# Designing a minibinder against a Phytophthora protein

The target is the No apical meristem-associated C-terminal domain-containing protein from Phytophthora, possibly just one domain of it.

Target sequence: MSKSRGPNFQLDEDKALCQAWLNTSGDGGTGTNQTGDDFYKRVKATFDEELRENDKWVAERNYRPLSNRLSTISHDVSKFVACHAKVSALEPSGCTQTDIEHQAIELYESVKKNGNFRFLQCWYILKDAPKWGAWHARKEAKQTQKTKTSRKNIFSTTR

Starting binder: MKLELDLKSPQMRLGMQFYAIFFLMTDPDGISPSDAAEFDIDDLSEEELESFLERFQEFLEDI

This is the structural model for those sequences.
Amino acid sequence: MSKSRGPNFQLDEDKALCQAWLNTSGDGGTGTNQTGDDFYKRVKATFDEELRENDKWVAERNYRPLSNRLSTISHDVSKFVACHAKVSALEPSGCTQTDIEHQAIELYESVKKNGNFRFLQCWYILKDAPKWGAWHARKEAKQTQKTKTSRKNIFSTTR
Amino acid sequence: MKLELDLKSPQMRLGMQFYAIFFLMTDPDGISPSDAAEFDIDDLSEEELESFLERFQEFLEDI
């Protein structure tokens, strides 16, 4: 049973990390610094800048603790999003977004190993990012520019 | 054997996209974190998509 090995991440730090990840992932890379460590060093730079500019600085975080925390956030958020998708499929009409979120939190928390869902504010930052909308809209535009190709006839049927 | 997923649901697509990025960022045999963070599930080949959906279904059943 481990004890805390450093200061726990605060809510403002988790939010800044999500924002830094989004900003870094949206840049598309510049120049030749494309290694994994270089990515997380860029995340750290944006994370530090965000906290300092908003007067929210708490503690120095090297890039490896940031990558570890991002993994924790992504894992829990991915479980929550799966709960959210399941609830949305069962209650598609008449439910507000708030109703769906409340039910998704209840579903997530009904599994004892999950505990409480701690990253709702991270979910709000991540879910509203324009990168998801731009990807979806770009794909829809491609499909409306129909060209008859043999690839569409090869698609597996899904029911 | 394969479970049907609603690929047109915005919520389901977001869940799949998060899972795909997370999986790739932590996969020791995978691509760089930069490439993983920019990954778009719509770029998967049919074979890749089938493999991804099997993993995603296992992840969903583990909730």

Every structure and binding outcome here comes from computation rather than experiment.

## Helix 1 and helix 3 of the binder

As long as K8→E/L14→F is included, the binder is predicted to outbind the starting design. Binder loop position 8 has no stable target contact either way. In helix 1, L14 rests against target W123, K127 and W132, and F14 keeps the last two while trading W123 for V81. A larger aromatic side chain plausibly suits this tryptophan-rich patch, although the two substitutions aren't tested separately. This candidate becomes the baseline, the design that new substitutions are made on.

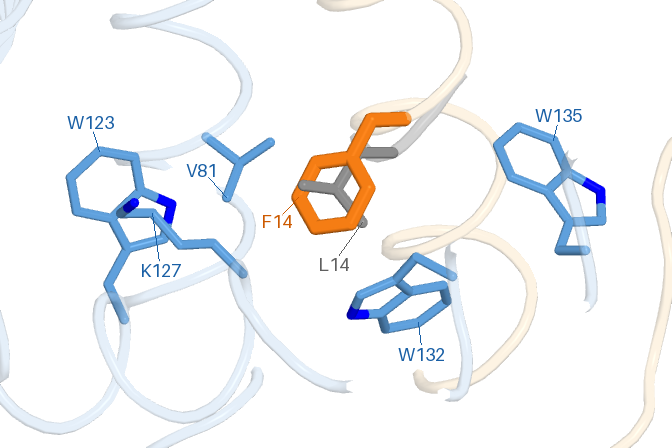
L14→F beside target V81, W123, K127 and W132, with the old side chain gray, the new one orange and target residues blue. The close-ups each come from a single predicted structure, whose polar contacts are dashed; some don't hold up in repeat predictions, and the text doesn't count them.

So, the L3→K/M12→I/F14→Y/E47→L candidate versus the baseline: it is predicted to bind more weakly, and is dropped. Binder loop position 3 loses its contact with target K86. Y14 hydrogen-bonds to the target's K127 backbone but gives up V81, while I12 still meets target A85 and position 47 stays peripheral. Lost nonpolar packing may outweigh the new hydrogen bond, but no single substitution can be blamed.

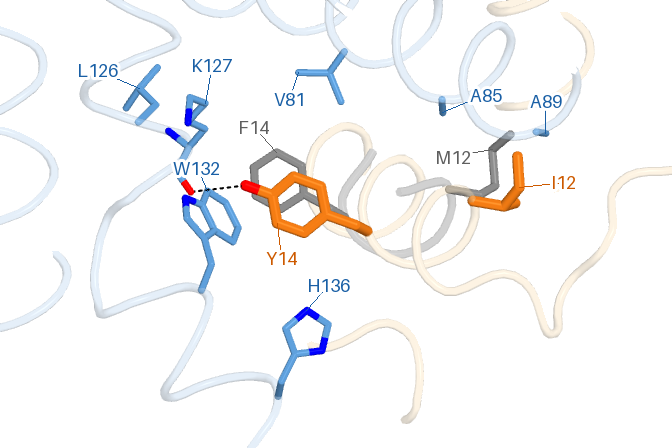
F14→Y and M12→I near target V81, A85, K127 and W132.

E47→S/F59→D weakens predicted binding, so the baseline stands. Both sit in binder helix 3. S47 gains hydrogen bonds to target N153, but where F59 lies against target S78 and K79, D59 reaches only K79. Aspartate beside lysine sounds attractive, yet it may be a poor exchange for a ring's broad packing surface.

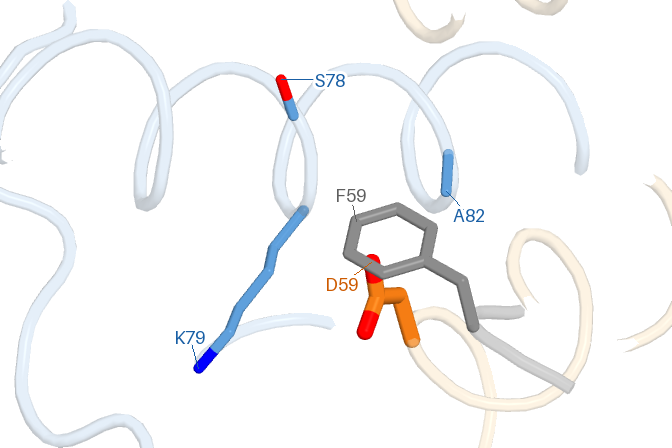
F59→D beside target S78, K79 and A82.

For M25→F, the predicted binding outlook is strongly negative. The binder's M25, in helix 1, nestles against target W21 and F39, whereas the candidate has no reliable bound structure and is discarded. A flexible methionine may fit between those rings where a rigid phenylalanine cannot.

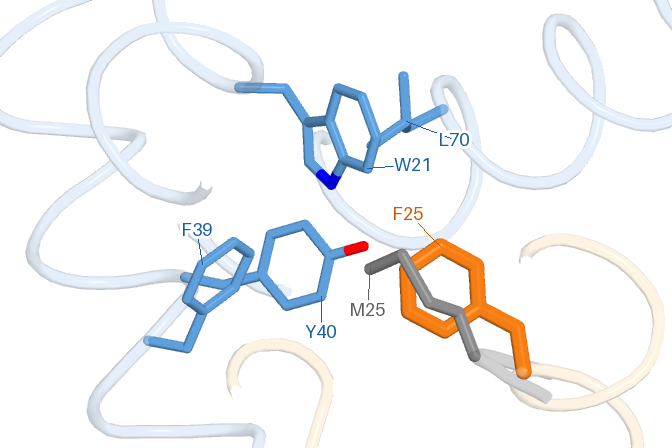
M25→F among target W21, F39, Y40 and L70.

Relative to the baseline, E48→Q is predicted to bind about the same, and isn't kept. This helix 3 position loses its salt bridge to target R151 and its contact with N153, and binder F23 and L24 lose their packing in the target's I154–F155 stretch. That suggests these contacts near the target's C-terminus contribute little.

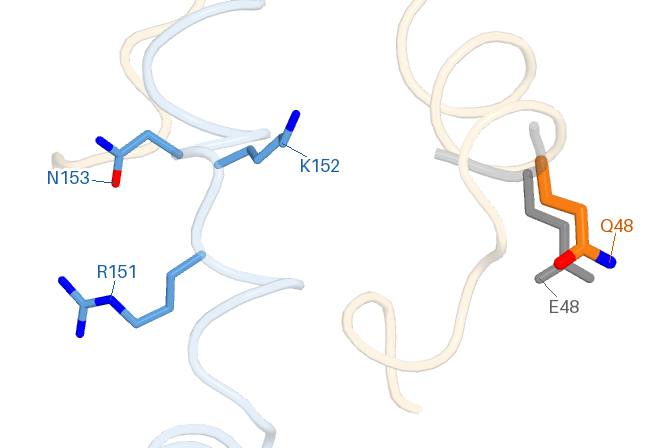
E48→Q near target R151, K152 and N153.

When Q17→T is introduced into the baseline, modelled binding is weakened, so glutamine stays. In binder helix 1, Q17 touches target W132 and W135 and hydrogen-bonds to the latter. T17 reaches only W132, and binder D40 also loses its hydrogen bond to W135. Threonine is probably too short to span both tryptophans.

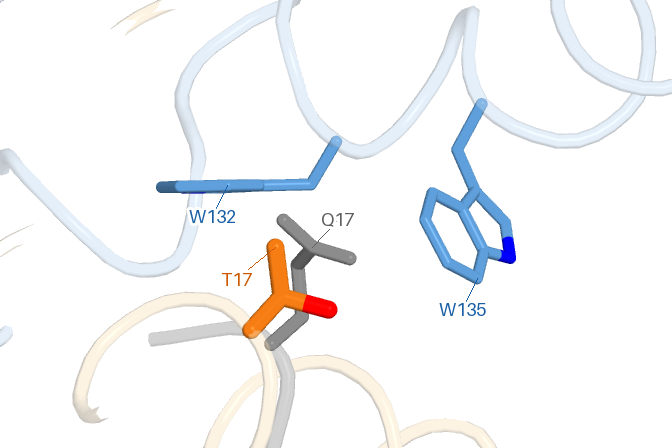
Q17→T beside target W132 and W135.

As long as F18→Q/E48→F is included, the binder is expected to fall far below the baseline. The candidate can't be placed confidently on the target and is dropped. Binder F18 normally sits among target V77, S78, L126 and W132, while E48 pairs with target R151. Since losing that salt bridge is tolerated in E48→Q, a polar glutamine in the largely hydrophobic pocket is the likelier cause, though F48 may contribute.

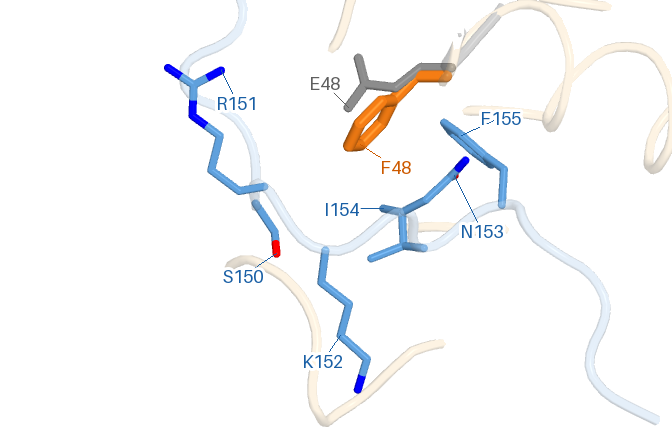
E48→F alongside the target stretch from S150 to F155.

So, Q17→N/M25→F versus the baseline: predicted binding is far weaker, with no dependable complex, and neither substitution is kept. Asparagine shortens the binder side chain that spans target W132 and W135, and phenylalanine again replaces the methionine against target W21 and F39. M25→F causes a large drop alone, so this says little about N17.

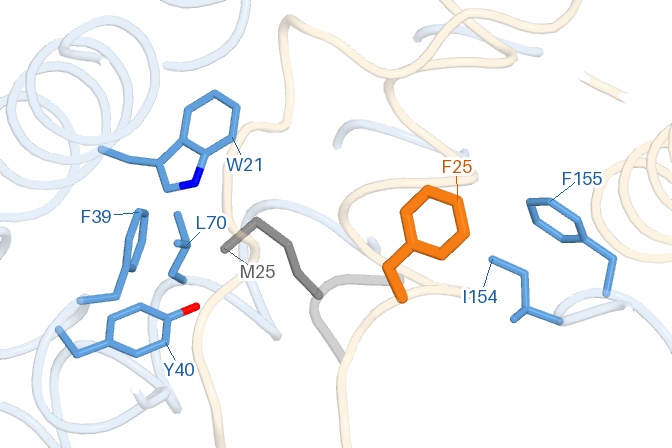
M25→F laid onto the earlier design's pose, near target W21, F39, Y40 and L70.

F22→Y leaves predicted binding essentially unchanged, and the baseline keeps phenylalanine. In helix 1, F22 contacts target W21, L70 and S74, whereas Y22 lies against S74 and H75. The hydroxyl may steer the ring toward the more polar side of the site while preserving enough packing.

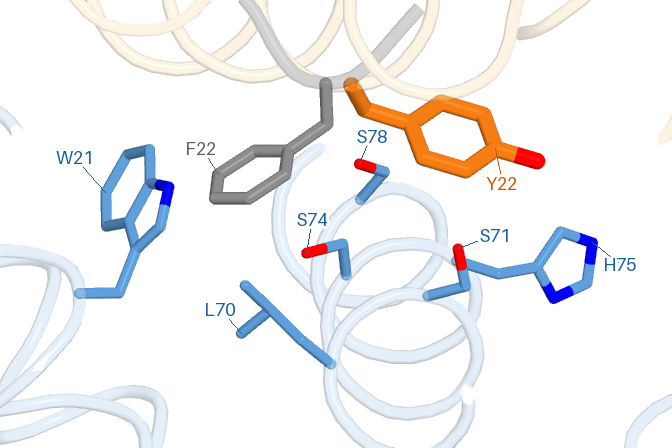
F22→Y among target W21, L70, S74 and H75.

For F22→R/D62→T, the computed binding outlook is negative, and the pair is set aside. Binder R22 contacts target S74 and H75, as tyrosine does, and adds a hydrogen bond to H75. Near the binder's C-terminus, D62 has a salt bridge and a backbone hydrogen bond to target K113, which T62 only grazes. Losing either the ring or the charge pair could explain the decline.

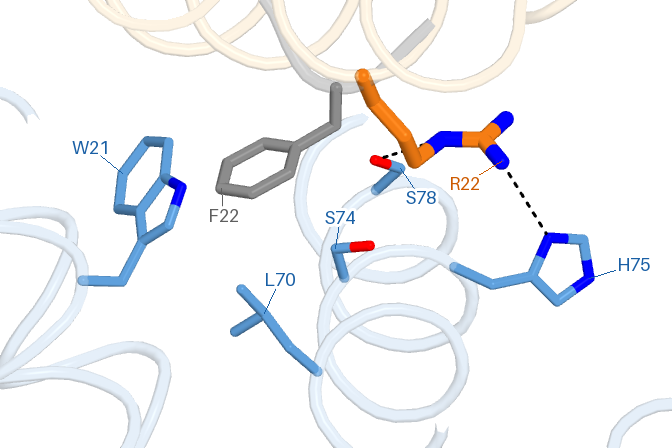
F22→R among target W21, L70, S74 and H75.

Relative to the baseline, L24→H/L60→A is predicted to bind far worse, and is discarded. Binder L24 normally touches target I154 and F155, while L60 in helix 3 leans on target A82 and K86. No trustworthy bound structure emerges, so the cause is uncertain. Removing two leucines could cost interface packing or unsettle the binder's own fold.

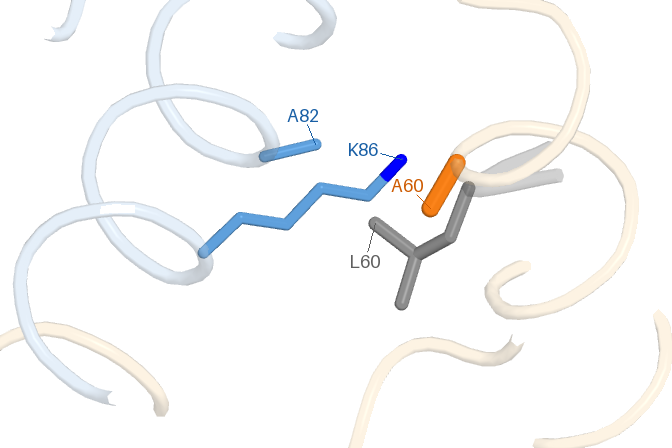
L60→A beside target A82 and K86.

## The binder's loops, helix 2 and helix 3

When D40→N is introduced into the baseline, predicted binding is left essentially unchanged, and aspartate stays. This binder loop position still rests on target W135, but loses its hydrogen bond there and its salt bridge to target K142. Those polar links appear dispensable, perhaps because water competes for them.

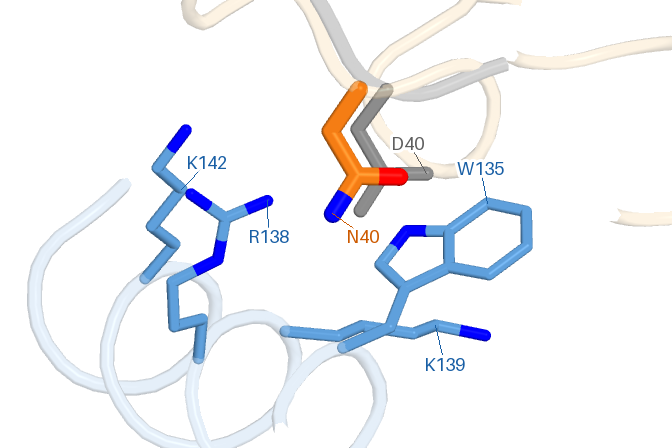
D40→N near target W135, R138, K139 and K142.

As long as I41→E/E48→D is included, the binder is predicted to underperform the baseline, so neither goes forward. It also docks differently. Loop position 41 swaps packing on target W135 for a backbone hydrogen bond to R5, and position 48 leaves target R151 and N153 for R69 and T72. These new polar contacts belong to another binding arrangement, so they can't be read as local gains.

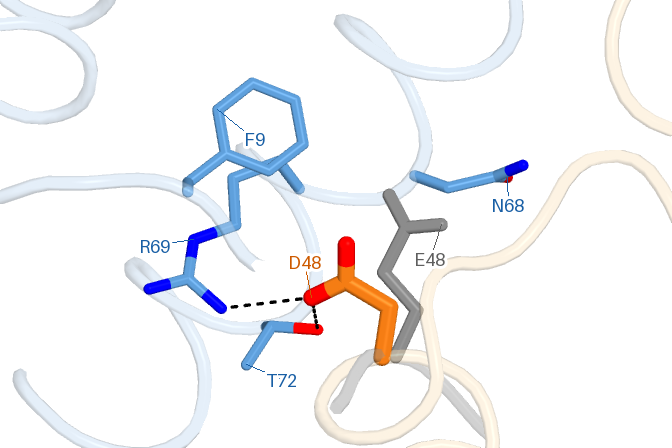
E48→D near target F9, N68, R69 and T72, with the old binder laid onto the new pose.

So, Q11→R/S34→E versus the baseline: the candidate binds more weakly in the prediction, and is dropped. In helix 1, R11 keeps target A85 and S88, adding H84 and a hydrogen bond to S88. In helix 2, E34 replaces a hydrogen bond to target R42 with a salt bridge and also reaches target Q34 and F39. Losses elsewhere may outweigh all this: binder Q17 leaves target W132, binder I41 leaves W135, and binder L60 loses its backbone hydrogen bond to K86.

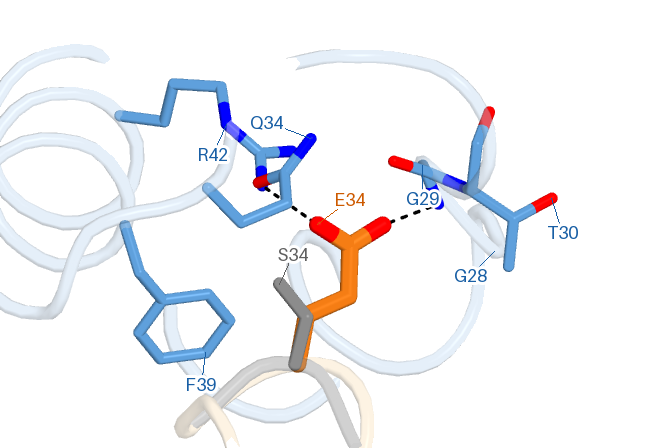
S34→E near target Q34, F39 and R42.

E38→H/E48→Q/F56→Y/I63→N strengthens predicted binding, and all four enter the baseline. In helix 2, H38 hydrogen-bonds to the backbone of target S25, which E38 only brushes. Q48 trades the target R151 salt bridge for a hydrogen bond to the K152 backbone. Y56 just reaches target A82, where F56 has no stable contact, and terminal position 63 moves from target K79 and A82 to V111. E48→Q is neutral alone, so the gain probably involves the others, but it can't be assigned to any one.

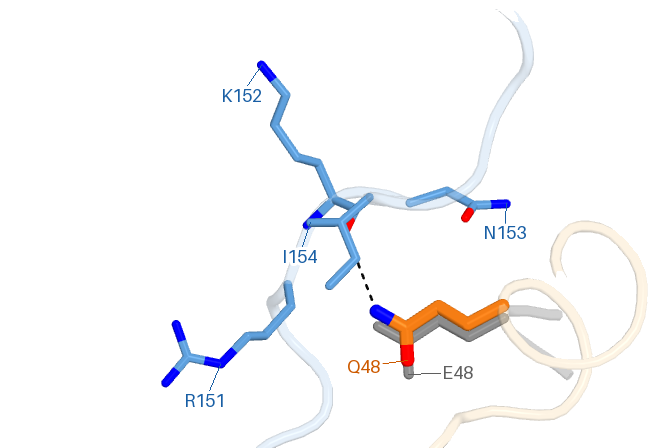
E48→Q beside target R151, K152, N153 and I154.

## The patch around target W132

For F14→W, the predicted binding outlook is positive, and it joins the baseline. Going in, binder F14 touches target V81 and W132. W14 keeps both and adds W123, L126 and K127. This substitution is made alone, so it earns the credit, probably because the larger indole fills the hydrophobic patch more completely.

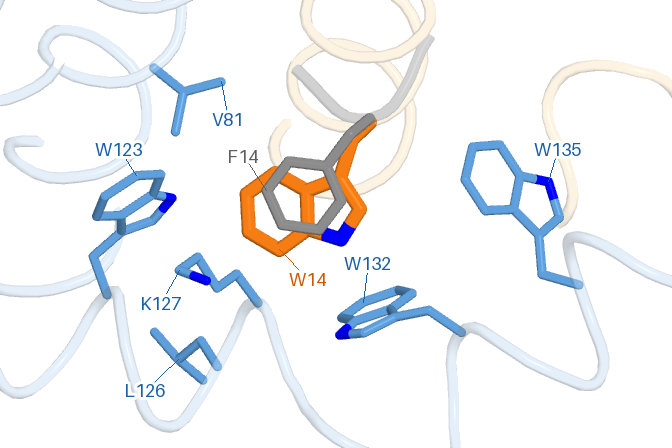
F14→W among target V81, W123, L126, K127 and W132.

Relative to the baseline, M12→I/F18→L/D43→L/D62→S is expected to bind far worse, and is discarded with no reliable complex to inspect. In the baseline, binder M12 touches target A85, F18 sits among target S74, V77, S78, L126 and W132, and D43 and D62 form salt bridges with target K142 and K113 respectively. Leucine may underfill the F18 pocket, but both charge pairs are removed too, so the cause is unresolved.

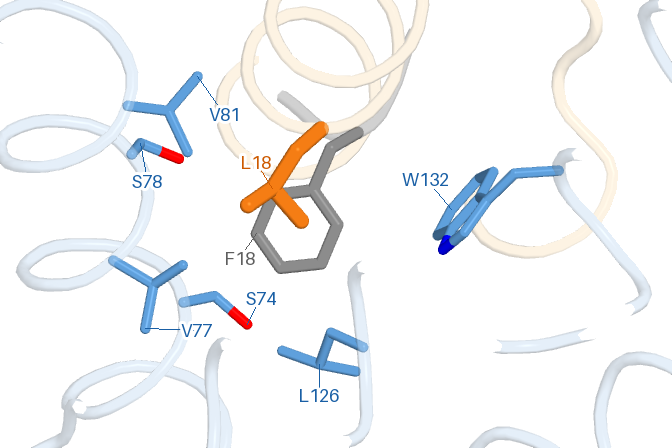
F18→L among target S74, V77, S78, L126 and W132.

## The whole interface

The best design carries K8→E/L14→W/E38→H/E48→Q/F56→Y/I63→N. It is predicted to bind far better than the start, with a confidently modelled interface.

Final binder: MKLELDLESPQMRWGMQFYAIFFLMTDPDGISPSDAAHFDIDDLSEEQLESFLERYQEFLEDN

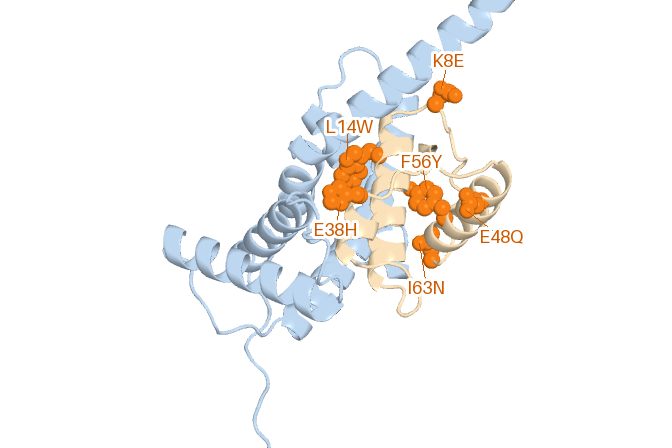
The final complex, with the target pale blue, the binder pale orange and side chains that differ from the start as orange spheres.

The predictions favor a hydrophobic face on binder helix 1, fitted to the target's surface around W21, V81, L126 and W132. Binder position 14 does best with tryptophan, and 17 prefers glutamine, long enough to reach target W135. Position 22 accepts phenylalanine or tyrosine, while 25 strongly prefers methionine to phenylalanine. Phenylalanine looks worth keeping at 18, though it is only ever replaced alongside other substitutions.

With that same caveat, the predictions favor binder F59 and L60 against the target helix bearing S78, K79 and A82, and an acidic residue at 62 beside target K113. The binder's charges at 40 and 48 can each be removed at little predicted cost. Avoid a rigid ring at 25, a short side chain at 17, and trading hydrophobic packing for polar contacts, since several candidates gain hydrogen bonds or salt bridges and are still predicted to bind more weakly.